# Single changes to a nanobody against a cAMP-binding domain

The target is the cAMP-binding domain of a CRP or a cAMP-dependent protein kinase regulatory subunit from Bacteroidota.

Target sequence: MIEIIQKALNVYSPVSLQTAETLAGTAEVRVLNCEDFLEQEQQTIKSEFIVLEGIVRGYILNTEGEDVTVNFYVTGNAVTPAIMRGINNKSVYNVQVISDKASVLVFNNTRMEELMPYSADLQQFGNIVLMMDSMRRMEKEVLLLKENAKGKLDWFRKIYPGLENEIQHYYIASYLGITPTSLSRIRANS

Starting nanobody, numbered sequentially along the chain: QLQLVESGGGLVQPGGSLRLSCEASGFSVSRYAMGWYRQAPGKQRELVAYIFAIGITDYADSVKGRFTISRDNAKNTVYLQMNSLRPEDTAIYYCAKLFFLQEGVEADYWGKGTPVTVSS

All structures and binding outcomes described here come from computation rather than measurement.

## F100L

Replacing phenylalanine with leucine at position 100, in the nanobody's CDR3, is expected to help binding. F100 lies against target I4, V29 and E53, and its backbone hydrogen-bonds to E53. The leucine keeps that bond but settles among target L52, E53 and S103, adding a backbone hydrogen bond to S103. The smaller side chain may let the loop sit closer to the target's strands. F100L is carried forward.

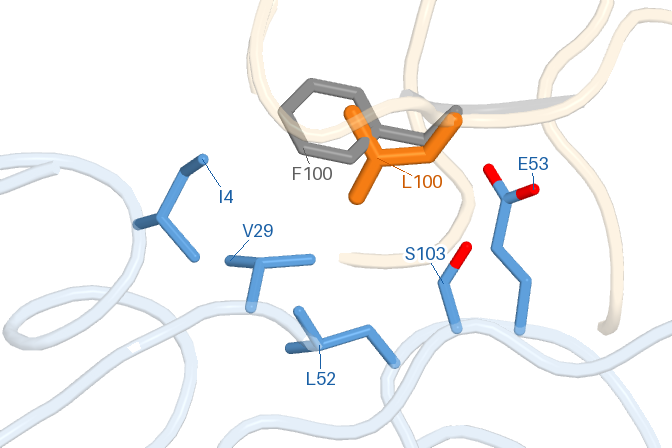
F100L, with the old side chain in gray, the new one in orange, and target I4, V29, L52, E53 and S103 in blue. The close-ups each come from a single predicted structure, whose polar contacts are dashed; the discussion ignores those that don't recur across predictions.

## I54T

The CDR2 change I54T is expected to hurt. In the best design so far, I54 rests on I4 and K7 of the target's N-terminal helix, whereas the mutant cannot be placed on the target with confidence. Threonine is branched like isoleucine but smaller and more polar, so it probably offers the helix too little nonpolar surface. I54 stays.

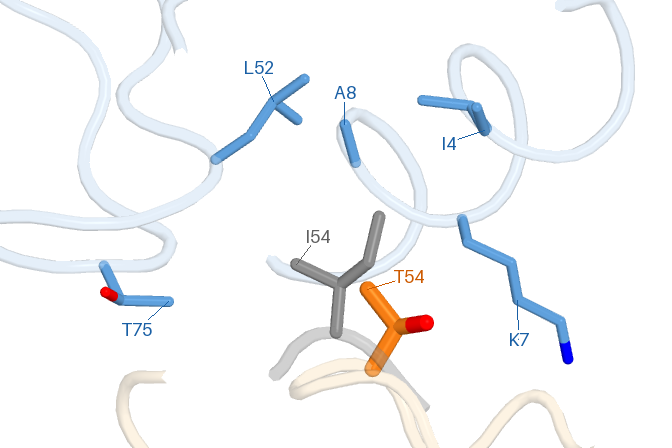
I54T beside target I4, K7, A8, L52 and T75.

## I54Y

Tyrosine at the same position, I54Y, is expected to make little difference. The ring keeps the contact with target K7, leaves I4, and reaches A8, V11, L52 and G76. Elsewhere, nanobody A53 loses its packing against target T75, as does nanobody L100 against target S103. The site seems to have room for a large, mostly nonpolar side chain, but these losses may cancel the gains. The change is not kept.

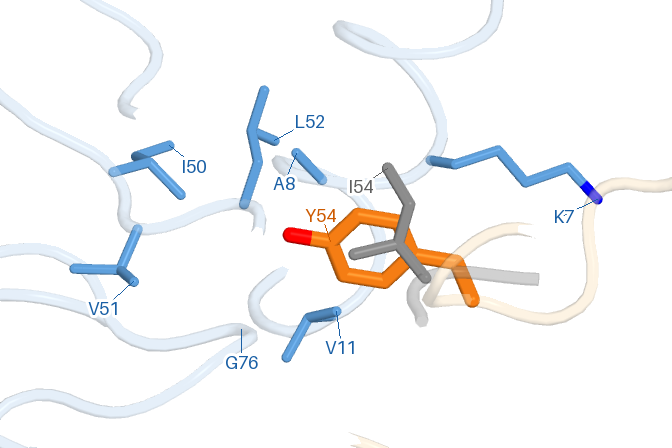
I54Y with nearby target residues, including K7, A8, V11, L52 and G76.

## I56R

Also in CDR2, I56R is expected to hurt badly. I56 covers E3, I4 and K7 on the target helix, and with arginine there, no reliable bound structure emerges. Although arginine could in principle pair with target E3, it would also bring a positive charge near K7 and remove a compact hydrophobic partner for I4. Those costs plausibly dominate, and the isoleucine remains.

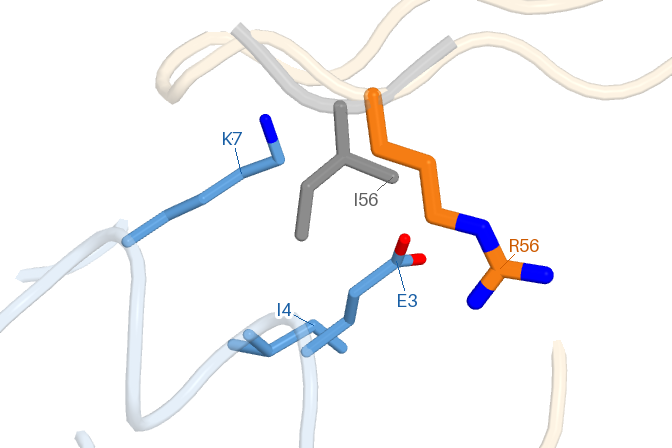
I56R next to target E3, I4 and K7.

## Y32A

Trimming a CDR1 tyrosine with Y32A is expected to hurt binding. Y32 lies over target G54, while the alanine mutant has no dependable placement. Glycine has no side chain and leaves the backbone exposed, making a surface that an aromatic ring can cover well. A methyl group is probably too short to do the same, so Y32 is retained.

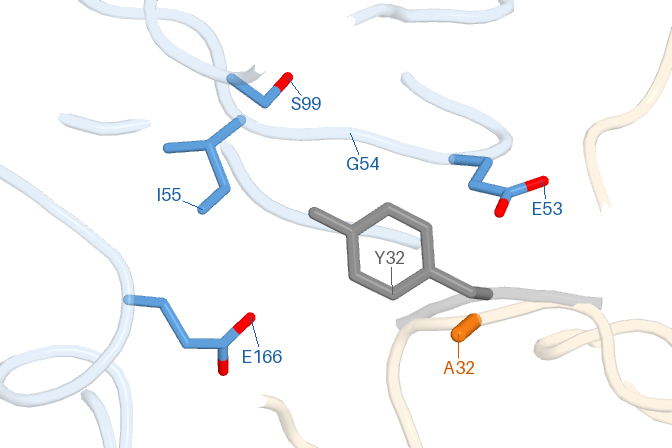
Y32A with target E53, G54, I55, S99 and E166.

## F52N

The next mutant carries F52N in CDR2, a change expected to hurt. Nanobody F52 leans on target I4, but the asparagine only grazes target E53. Packing is also lost between nanobody R31 and target I55, and between nanobody L100 and target S103, although nanobody Q102 now meets target M1. A likely reading is that target I4 needs a nonpolar neighbour, and that removing it shifts the rest of the interface. F52N is set aside.

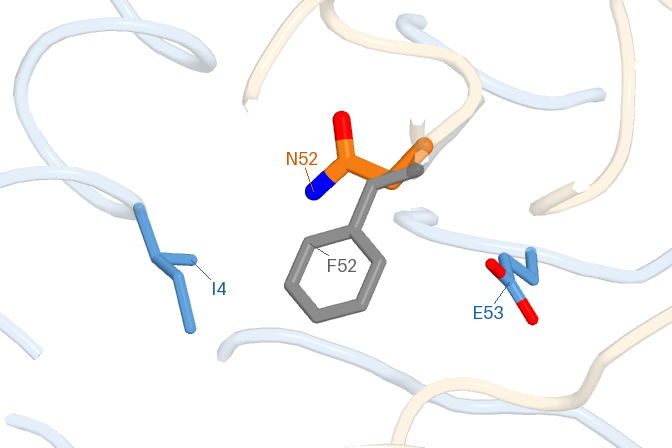
F52N near target I4 and E53.

## Q102M

In CDR3, Q102M is expected to hurt a great deal. Q102 makes only glancing contact with target V29 and V31, yet the methionine mutant yields no trustworthy model of the complex. Such light contacts do not explain so large an effect. The glutamine amide can form hydrogen bonds that methionine cannot replace, which may matter here. The design keeps Q102.

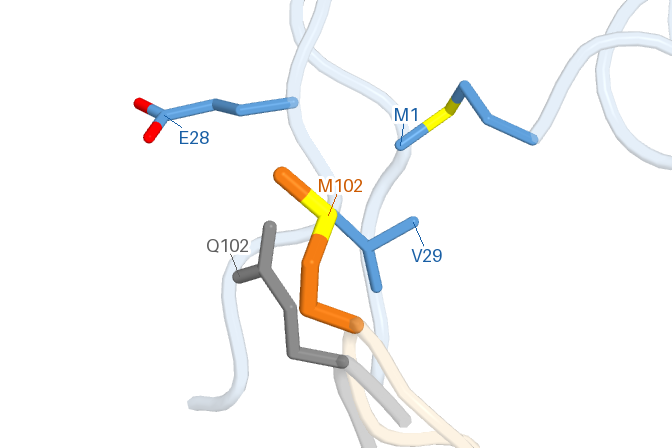
Q102M alongside target M1, E28 and V29.

## R31N

Changing the CDR1 arginine to asparagine, R31N, is expected to hurt severely. R31 lies against target I55 and E166, forms a salt bridge with E166, and hydrogen-bonds to the backbone of target P161. Its own backbone bonds to target T75. The mutant's position on the target is uncertain, so there are no new contacts to compare. Asparagine lacks both the reach and the charge of arginine, but this mutant alone cannot show whether either loss is the cause. R31 stays.

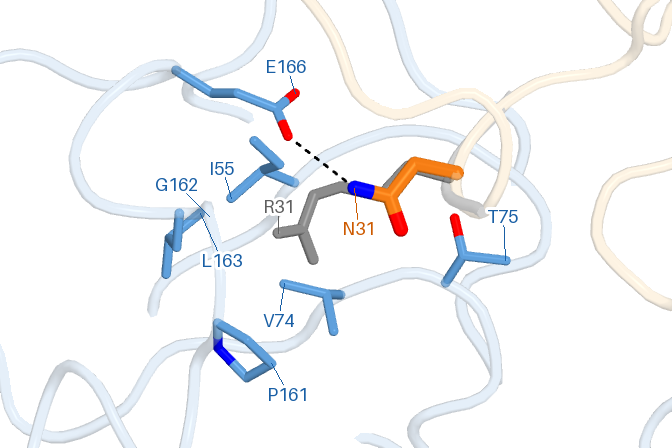
R31N among target residues including I55, T75, P161 and E166.

## R31T

With R31T, binding is expected to stay about the same. Threonine gives up the salt bridge to target E166, the bond to P161 and the packing on I55. It keeps the backbone bond to target T75, hydrogen-bonds to E166, and sits against G54, with which it forms a backbone-to-backbone hydrogen bond. Nanobody I54 also picks up target A8.

These contacts appear to compensate, so a long, positive side chain is not essential here. With no expected gain, the best design so far keeps its arginine.

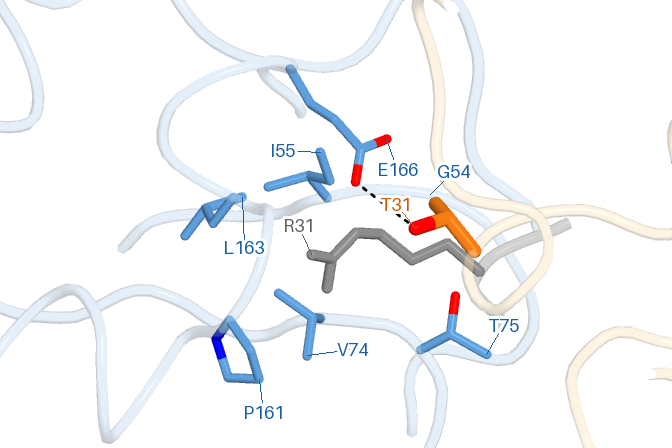
R31T with target residues including G54, I55, T75, P161 and E166.

## F99L

The CDR3 change F99L is expected to help greatly. F99 spans target V31, K101, A102 and S103, whereas leucine touches only V31 and K101. Nanobody Y32 gains packing against target E53, and nanobody L100 loses its packing against target S103.

The contacts alone do not account for so large an improvement. One possibility is that the rigid ring crowds these strands, while leucine stays hydrophobic and lets the neighbouring loops settle. Touching more residues need not mean fitting better. The best design so far now carries F99L/F100L.

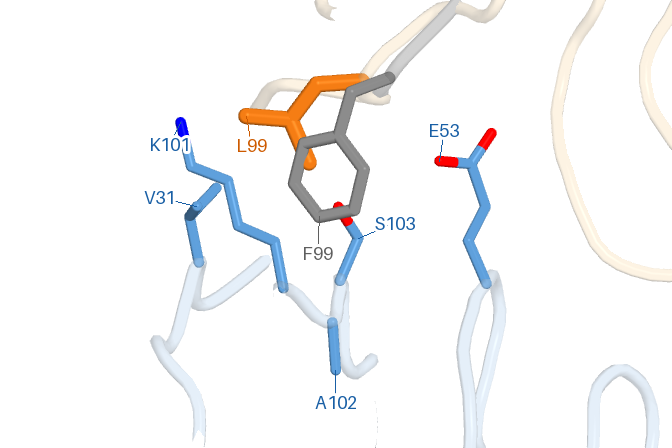
F99L with target V31, E53, K101, A102 and S103.

## F27Y

Adding a hydroxyl in CDR1 through F27Y is expected neither to help nor to hurt. Both rings merely brush target E166. The position lies at the edge of the interface, where the hydroxyl apparently finds no useful partner, and F27 is left in place.

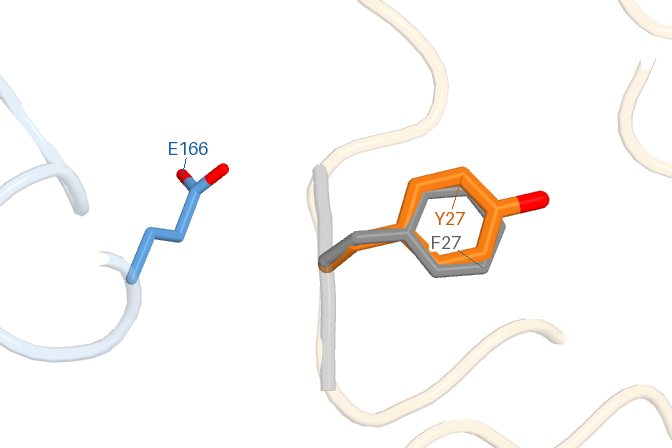
F27Y beside target E166.

## R31N on the F99L/F100L design

Made on the design that now includes F99L, R31N is again expected to hurt badly. This time the contacts can be read. Asparagine loses the salt bridge to target E166, the bond to P161 and the packing on I55. It rests on target T75, hydrogen-bonds to E166, and makes backbone bonds to G54 and T75, while nanobody I54 gains target A8.

This closely resembles the arrangement of the tolerated threonine, so the lost salt bridge is not a sufficient explanation. Threonine's branched side chain and its packing on target G54 may make the difference, though it was tried only before F99L. R31 is kept.

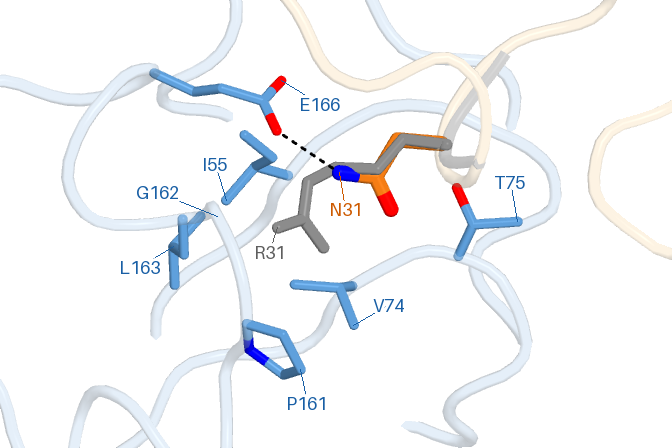
R31N with surrounding target residues, including I55, T75, P161 and E166.

## L98N

Asparagine in place of a CDR3 leucine, L98N, is expected to hurt sharply. L98 scarcely reaches target E53, yet without it the nanobody has no well-defined place on the target. Direct contact does not explain this. The leucine may instead support the shape of CDR3, holding its neighbours L99 and L100 against the target. The change is dropped.

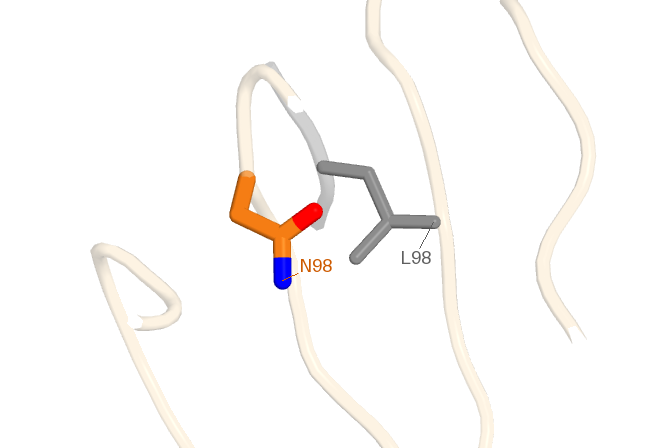
L98N, with no target residue close enough to be drawn.

## D108E

Lengthening an acidic CDR3 side chain with D108E is expected to leave binding essentially unchanged. D108 forms a salt bridge with target K101 but also sits near the negative charge of target D100. Glutamate loses the bridge and remains near D100. That this carries no clear cost suggests the bridge contributes little, as is common for charge pairs exposed to water. D108 stays.

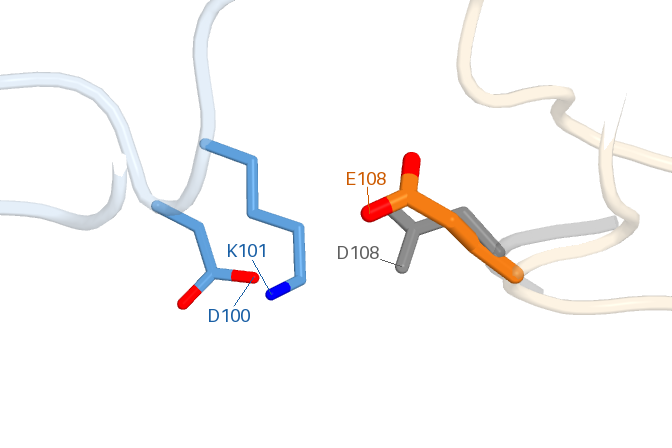
D108E near target D100 and K101.

## F52L

Leucine at CDR2 position 52, F52L, is expected to help. Like the phenylalanine, it lies against target I4. Nearby, nanobody I54 now reaches the target's L52, while nanobody D108 loses its salt bridge with target K101. Taken with F52N, this suggests that the position needs a hydrophobic side chain, and that a smaller one lets CDR2 nestle closer. F52L is carried forward.

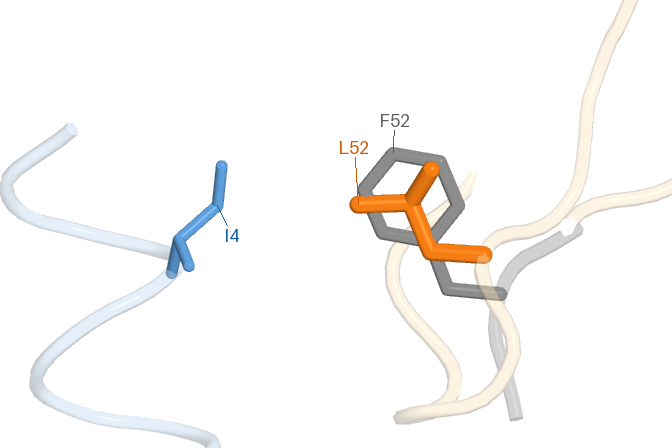
F52L against target I4.

## F52L/F99L/F100L

The best design overall carries F52L/F99L/F100L. Together, these changes are expected to help binding greatly relative to the starting nanobody, and the interface is predicted with confidence.

Final sequence: QLQLVESGGGLVQPGGSLRLSCEASGFSVSRYAMGWYRQAPGKQRELVAYILAIGITDYADSVKGRFTISRDNAKNTVYLQMNSLRPEDTAIYYCAKLLLLQEGVEADYWGKGTPVTVSS

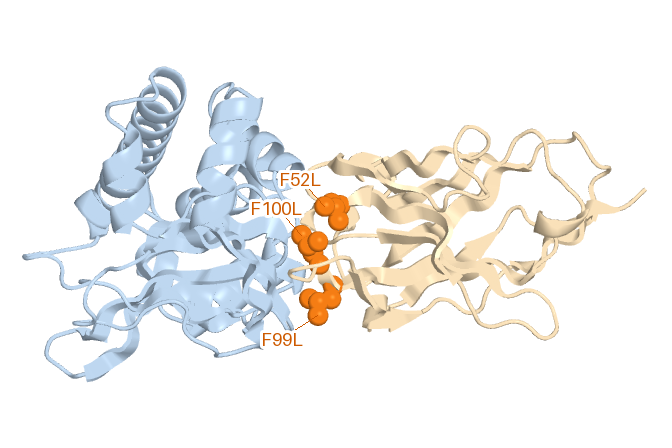
The whole final complex, with the target in pale blue, the nanobody in pale orange and the F52L/F99L/F100L side chains as orange spheres.

## What this target wants from a binder

The predictions favor medium-sized hydrophobic side chains against the target's N-terminal helix and the adjoining strands. In CDR2, nanobody L52, I54 and I56 gather around target I4, with the isoleucines also covering K7. In CDR3, L99 meets target V31 and K101, while L100 meets target I4 and L52 and bonds through its backbone to E53 and S103. Leucine is preferred to phenylalanine at nanobody positions 52, 99 and 100, although position 54 tolerates a tyrosine ring.

In CDR1, the models favor tyrosine over alanine at position 32, where it covers target E53 and G54. Nanobody R31 ties together target G54, I55, T75, P161, L163 and E166. Threonine appears to be a workable substitute there, but asparagine does not.

The predictions argue against small polar side chains at nanobody positions 52 and 54, and against arginine at 56. They also favor keeping nanobody L98 and Q102 despite their modest contacts, with Q102 hydrogen-bonding to the backbone of target V29 in the final model. Conservative changes at nanobody positions 27 and 108 are expected to matter little. The predicted gains come from adjusting the size of side chains that are already hydrophobic while preserving the backbone hydrogen bonds around them.